The target was a STAS/SEC14 domain-containing protein from Xanthomonadaceae.

Target sequence: MEQKDYSIAFARLNGGLSATVRGERTLGNTVAYWERILEQIREQRPRWVYLCDLLSGDELAISEWRALVETMKGRGLEGLRIAHVKPNGMDHLEYCEIFAREAGIDARAFSDAGVADRWLRYGVDEESA

Starting nanobody, numbered sequentially along the chain: QVQLQESGGGSVQAGGSLKLSCAASGRTSGISTIGWFRQAPGQDREFVATIERSGSTYYADSVKGRFTISRDNAKNTGYLQMNSLKPEDTAVYYCAAWRRSSSPGRYYYTYWGQGTQVTVSS

Folding the sequences together gives this model.
């Protein structure tokens, strides 16, 4: 888990926290940048989190998603809306939401920034007919 | 919209078996994953198992080796075979389905059943 080939940039937007992450997708990088996000949450107490995920490479394995979420329980994410925005196509992302829900974390995955923003601001997340 | 209907719950003695079913109806063409969660009184809802359309499965450690999830894609139905049941398995079991979105926005939408009670007595 010794990988530092990523970058993360933060912005404060209207009471929320925005993060953009680039680099290689590995479990190590993902744990590392979430530690950075948790530090920002502790300091700024945002009402929501917008994560723009521009990492390259394959998705985390199911067991890696579970391991990641286990590191986040009880650390201040409860009660926050967390939008994980990944503009490129993604398979099998439901496990992020599955394990987050089990941990009491409301994290949802989006392909579109505008839809994510509406959910973060207003809670609207209905599948159209 | 996707509607999920659980069945197969009930009461059994410890060591017994039950098989739960989850029948999906409505807009089922995009369902990628079917899963089961459970919630005991006073506890948070707990992940139990998932099965993907491909047949790939994932289990919570507390049920691995005792529970088997399966699905019939033609019938849009998921199943949970629960063997060697213990009193701590007592809970309301909820079926869940993840439907892949066909348009920009969310990648998946989650649908839930109303739950079925499983009671395991000593």
């Amino acid at each position: 888990m010794e990988q530092k080939d990523y970058s993360i940039a933060f912005a404060r937007l209207n009471g929320g926290l925005s993060a953009t992450v680039r680099g290689e997708r590995t479990l190590g990088n993902t744990v590392a940048y979430w530690e950075r996000i948790l530090e920002q949450i502790r300091e700024q107490r945002p009402r929501w989190v917008y994560l723009c995920d521009l990492l390259s490479g394959d998705e985390l394995a199911i067991s890696e998603w579970r391991a990641l979420v286990e590191t986040m329980k009880g650390r201040g994410l409860e009660g926050l809306r967390i939008a994980h925005v990944k503009p490129n196509g993604m398979d099998h992302l439901e496990y992020c939401e599955i394990f987050a829900r089990e941990a009491g974390i409301d994290a949802r995955a989006f392909s579109d920034a505008g839809v994510a923003d509406r959910w973060l601001r207003y809670g609207v997340d209905e599948e159209s007919a | 919209q996707v509607q999920l209907q659980e069945s197969g719950g009930g009461s059994v003695q410890a060591g017994g078996s039950l098989k739960l079913s989850c029948a999906a109806s409505g807009r089922t063409s995009g369902i990628s994953t079917i899963g089961w969660f459970r919630q005991a009184p006073g506890q948070d809802r707990e992940f139990v198992a998932t099965i993907e359309r491909s047949g790939s499965t994932y289990y919570a450690d507390s049920v691995k080796g005792r529970f088997t999830i399966s699905r019939d894609n033609a019938k849009n139905t998921g199943y949970l075979q629960m063997n060697s049941l213990k009193p701590e398995d007592t809970a309301v079991y909820y079926c869940a389905a993840w439907r892949r979105s066909s348009s920009p926005g969310r990648y998946y939408y989650t649908y839930w059943g109303q739950g079925t009670q499983v009671t395991v007595s000593s």

Every structure and binding outcome described here was predicted by computation, and none came from an assay.

The first candidate carried Y111H in CDR3, and scoring placed its predicted binding above that of the parent, the best design so far. Y111 had formed a hydrogen bond to target E127, whereas the shorter histidine held no steady contact. Elsewhere, binder Y58 gained contact with target S63, and binder R106 lost a hydrogen bond to the backbone of target A109. These shifts did not clearly explain the gain. Y111H was carried forward.

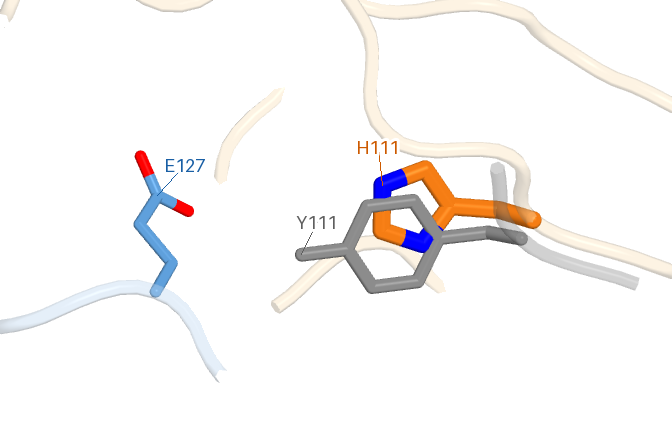
Y111H near target E127, with the old side chain in gray, the new one in orange and target residues in blue. Only one of the repeated predictions is pictured each time, with dashes for its possible hydrogen bonds; the discussion ignores those that don't recur across predictions.

With Y58W in CDR2, the predicted affinity came out far behind the parent's. The tyrosine had rested against target I62, S63, R66 and F99, but tryptophan reached only I62. Binder Y107 also lost several hydrogen bonds to the target backbone. The larger double ring probably could not settle where the single ring had lain. Y58 was retained.

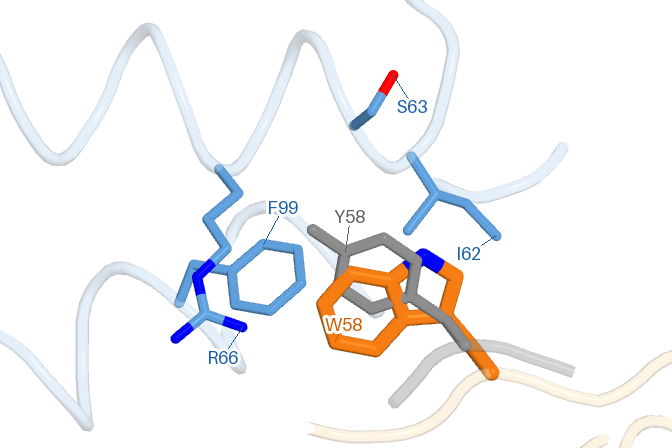
Y58W with target I62, S63, R66 and F99.

R27A, in CDR1, destabilized the modelled complex. The arginine had formed a salt bridge with target E127, and alanine, short and uncharged, made no lasting contact. Binder T33 also lost its packing against target E94. The result suggested that a positive charge beside the target's acidic tail was useful, and R27 stayed.

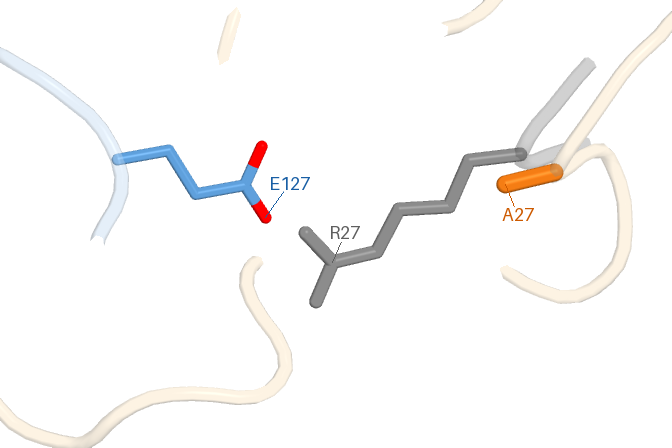
R27A with target E127.

Y108F, in CDR3, ranked above the parent in predicted binding. Removing the hydroxyl cost a hydrogen bond to target E94, but the ring still lay against L93 and E94. A polar group must shed water to enter an interface, and this hydrogen bond may not have repaid that cost. The edit joined the parent.

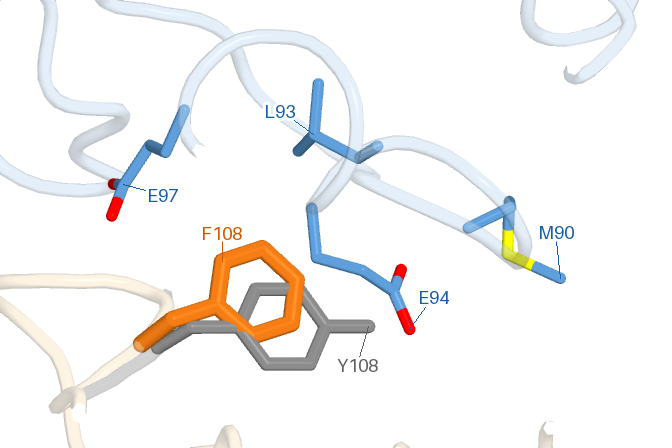
Y108F with target M90, L93, E94 and E97.

The computed affinity of the CDR3 variant P104Q came out about even with the parent's. Proline had only grazed target S111 and D112, and glutamine merely brushed V115. Neither side chain engaged the target closely, which may be why the exchange mattered so little. The parent was unchanged.

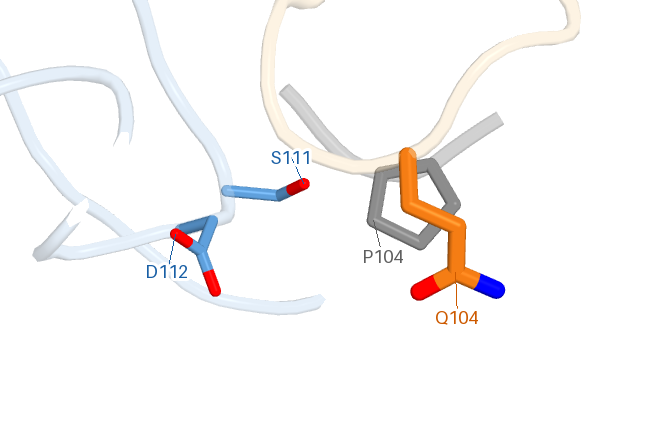
P104Q with target S111 and D112.

Together, the CDR3 edits G105K and Y107D were predicted to destabilize the complex severely. In the parent, G105 had hydrogen-bonded through its backbone to target S111. Y107 had lain against target G89, L93, A109, F110 and S111 while forming hydrogen bonds to the backbone of K86, N88, G89 and A109. The variant could not be placed on the target reliably, so its contacts were unknown. Crowding at the glycine position and a charge in place of a well-packed ring were both plausible causes. Neither edit was kept.

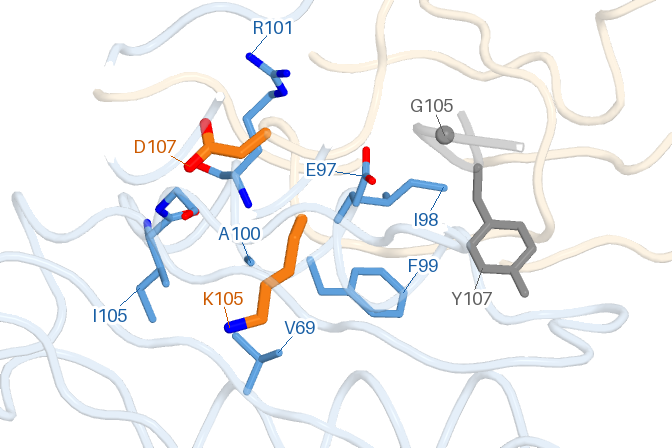
G105K and Y107D laid onto the parent's pose, with target V69, E97, I98, F99, A100, R101, I105 and D106.

Scoring of Y107W put it roughly level with the parent in predicted binding. Tryptophan kept the tyrosine's packing partners and added target P87 and N88. Its hydrogen bonds to the target backbone still included K86 and A109, with F110 replacing N88 and G89. The site appeared to accept either large aromatic residue, and the parent kept Y107.

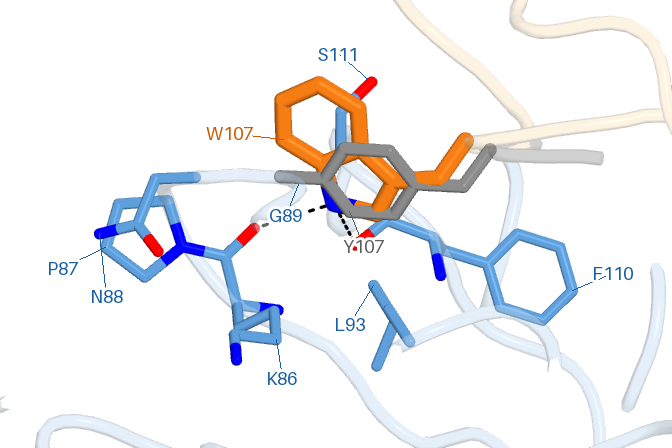
Y107W with target K86, P87, N88, G89, L93, F110 and S111.

When Y107W was combined with T33I in CDR1, the predicted affinity came out ahead. W107 made the same contacts as in the previous candidate. Isoleucine gave up the threonine's hydrogen bond to target E94 but packed against both E94 and Y95. Binder S32 now hydrogen-bonded to E94, and binder E52 no longer sat close to its like charge. Since Y107W alone had been neutral, the gain probably came from T33I, at least in this pairing. A branched hydrocarbon plausibly suited the ring of Y95 while a neighbor met the polar needs of E94. Both edits were carried forward.

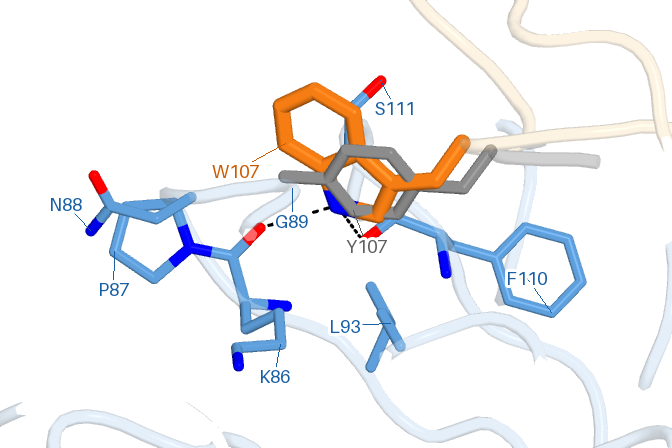
Y107W, from the candidate also carrying T33I, with target K86, P87, N88, G89, L93, F110 and S111.

The pairing of I33Y with P104S greatly destabilized the modelled complex. Y33 preserved the packing on target E94 and Y95 and added a hydrogen bond to H92. P104, which in this parent rested against target D112, gave way to a serine that only skimmed V115 and E127. The contacts did not account for so large a loss. A bulky ring at position 33 or a loosened CDR3 might have contributed, but the two edits could not be separated, and both were dropped.

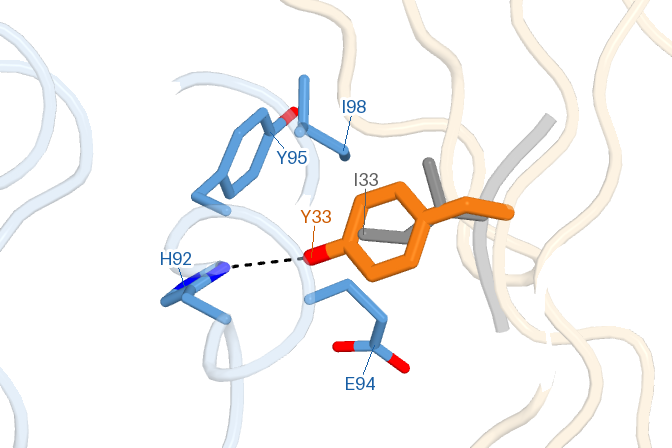
I33Y, from the candidate also carrying P104S, with target H92, E94, Y95 and I98.

Y58F ranked about level with the parent in computed binding. Phenylalanine met the same target residues as tyrosine had: I62, S63, R66 and F99. Taken with Y58W, this suggested that the size and shape of the ring mattered and that the hydroxyl added little. Y58 remained.

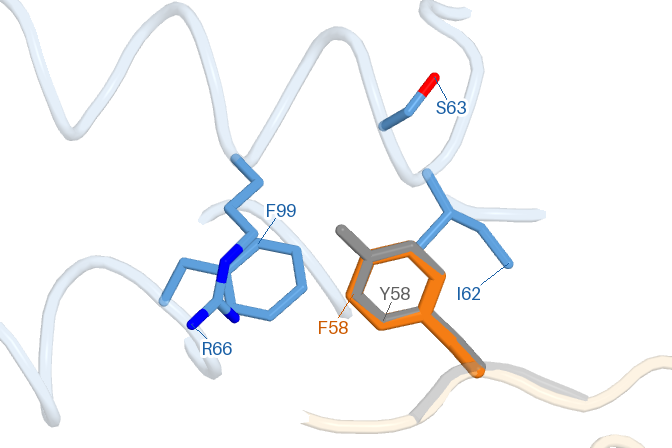
Y58F with target I62, S63, R66 and F99.

For F108W, the predicted affinity fell behind the parent's. Tryptophan retained the phenylalanine's contacts with target L93, E94, E97 and A109 and added a hydrogen bond to E97. However, binder F37 lost contact with target I98, and binder P104 with target D112. The wider ring may have nudged the binder out of its best fit. As with the original tyrosine, a hydrogen bond from this position brought no net advantage, and F108 stayed.

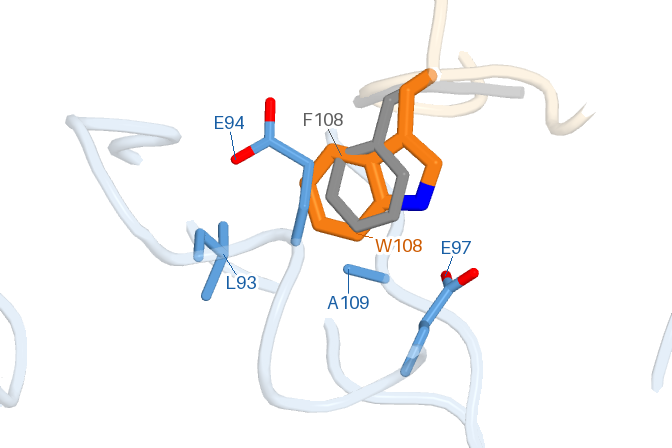
F108W with target L93, E94, E97 and A109.

R106A, in CDR3, was predicted to weaken the complex sharply. The arginine had formed salt bridges with target E97 and D125 and had lain along R108, F110 and D125. Alanine kept only the contact with F110. The two acidic partners seemed to outweigh any repulsion from the nearby target R108, and the edit was discarded.

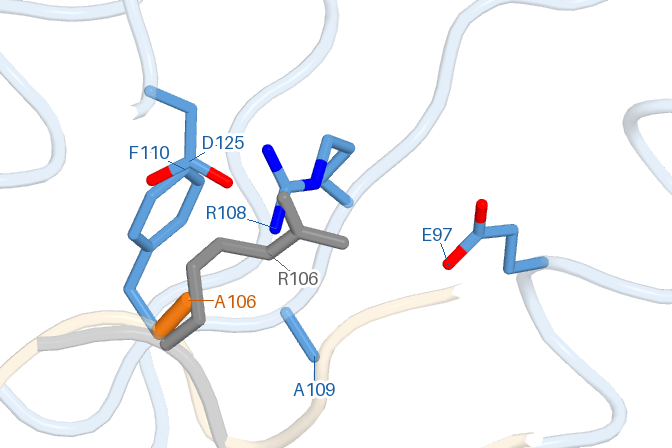
R106A with target E97, R108, A109, F110 and D125.

Scoring placed the candidate with Y58N and P104G below the parent in predicted binding. Asparagine touched only target I62, leaving S63, R66 and F99 without the ring that had covered them. Glycine lost the proline's contact with target D112 and came only into faint contact with V115. Reduced packing and a more flexible loop could each have played a part. Neither edit was adopted.

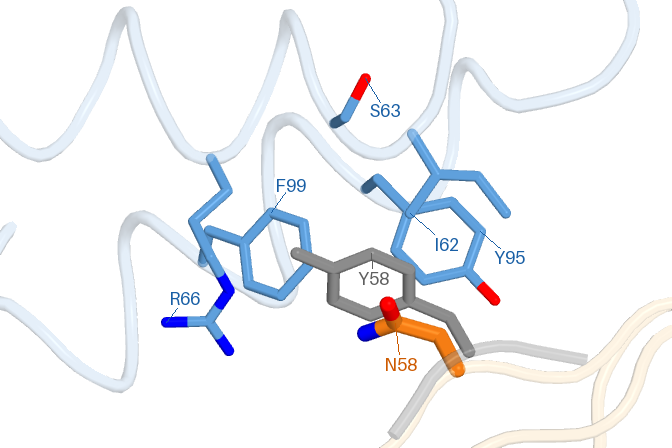
Y58N, from the candidate also carrying P104G, with target I62, S63, R66, Y95 and F99.

The modelled affinity of R106Y came out far behind the parent's. Tyrosine packed against target F110 and V115 but could not replace the salt bridges to E97 and D125. The bridge between binder R27 and target E127 also disappeared. With both a small and a large neutral residue faring poorly, the position appeared to need the arginine's charge and reach. R106 was retained.

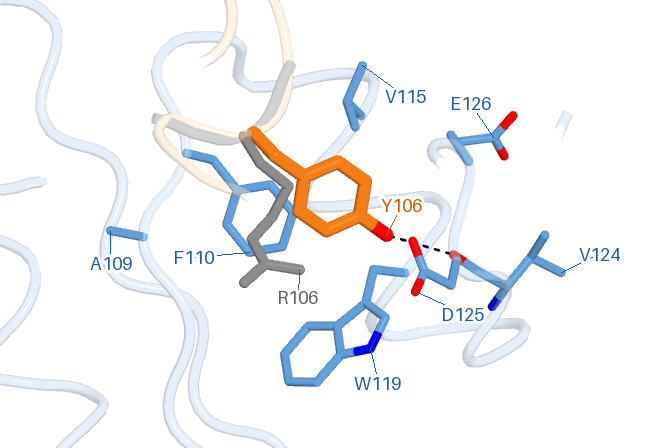
R106Y with target A109, F110, V115, W119, V124, D125 and E126.

W107V together with F108Y strongly destabilized the predicted complex. Valine kept the backbone pairing with target A109 and the packing on L93, A109, F110 and S111. It no longer reached P87, N88 or G89, and the hydrogen bonds to the backbone of K86 and F110 were gone. Y108 kept the phenylalanine's contacts and added a hydrogen bond to target E97. An underfilled site at 107 was a likely cause, but tyrosine at 108 had also been less favorable earlier, so the loss could not be assigned to one edit. The parent stood.

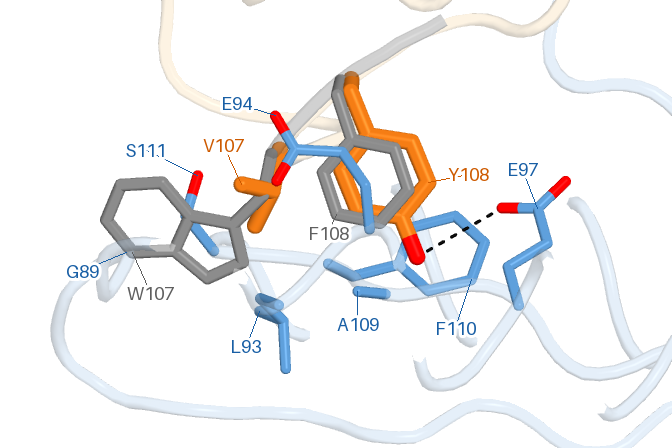
W107V and F108Y with target G89, L93, E94, E97, A109, F110 and S111.

Y109I, in CDR3, ranked below the parent in predicted binding. Isoleucine still touched target E127, as tyrosine had, but binder R27 and R99 both lost their salt bridges to that residue. Binder R106 also stopped packing against target D125. The flat ring may have held the acidic tail where the arginines could reach it. Y109 was kept.

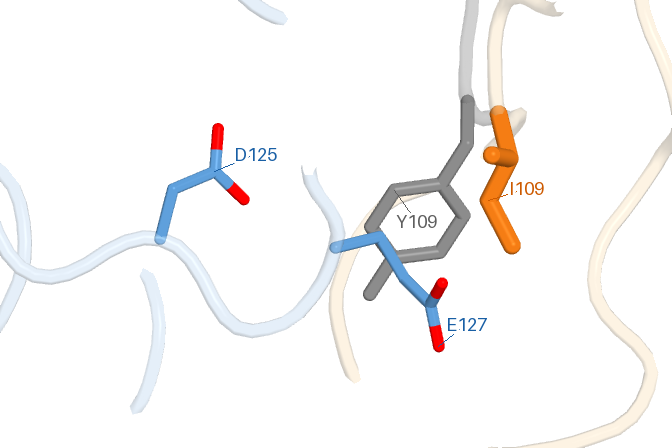
Y109I with target D125 and E127.

With G105I, the computed affinity came out far behind. Isoleucine preserved the glycine's backbone hydrogen bonds to target S111 and D112 and added contact with V115. Yet binder W107 lost its backbone pairing with target A109, and binder P104 traded its packing on target D112 for a hydrogen bond to S111. Glycine can adopt backbone angles that a branched residue resists, so the edit may have strained the loop. It was not retained.

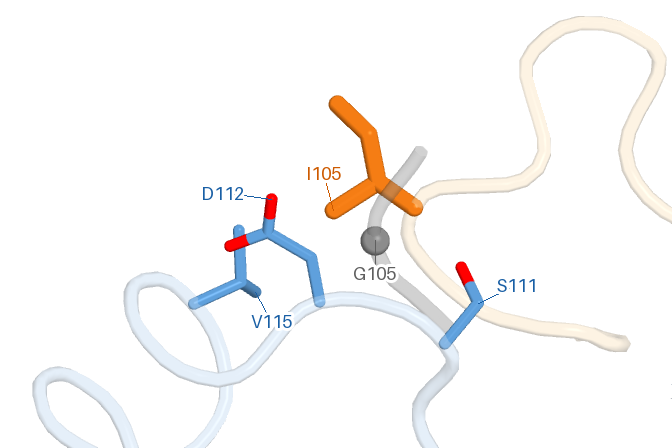
G105I with target S111, D112 and V115.

The best design overall was the candidate that had introduced T33I and Y107W, which also carried Y111H and Y108F. Its predicted binding was far better than that of the starting nanobody, and its interface was modelled with confidence.

Final sequence: QVQLQESGGGSVQAGGSLKLSCAASGRTSGISIIGWFRQAPGQDREFVATIERSGSTYYADSVKGRFTISRDNAKNTGYLQMNSLKPEDTAVYYCAAWRRSSSPGRWFYTHWGQGTQVTVSS

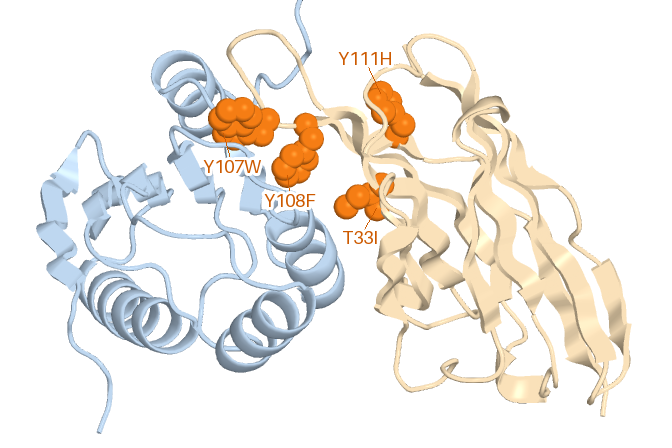
The whole final complex, with the target in pale blue, the binder in pale orange and the side chains that differ from the start as orange spheres.

The predictions favored a binder whose CDR3 lay closely along target A109 to D112. That meant glycine at binder position 105, arginine at 106 to bridge target E97 and D125, and tryptophan or tyrosine at 107 to fill the site between the target's K86 to G89 segment, L93 and F110. At 108, plain phenylalanine suited the surface around target L93 and E94 better than rings bearing hydrogen-bond donors.

Around this core, the models favored isoleucine at binder position 33, in the company of W107, against target E94 and Y95, and tyrosine or phenylalanine at 58 over target I62, S63, R66 and F99. Binder R27 and Y109 were worth keeping beside target E127, while histidine was preferred to tyrosine at 111 for reasons the contacts left unclear. The changes to avoid, by these predictions, were removing the arginine at 27 or 106, adding bulk at 105, enlarging the ring at 58 or 108, and, less certainly, putting a small or charged residue at 107. An added hydrogen bond was no guarantee of better predicted binding, and fit and charge pairing appeared to count for more.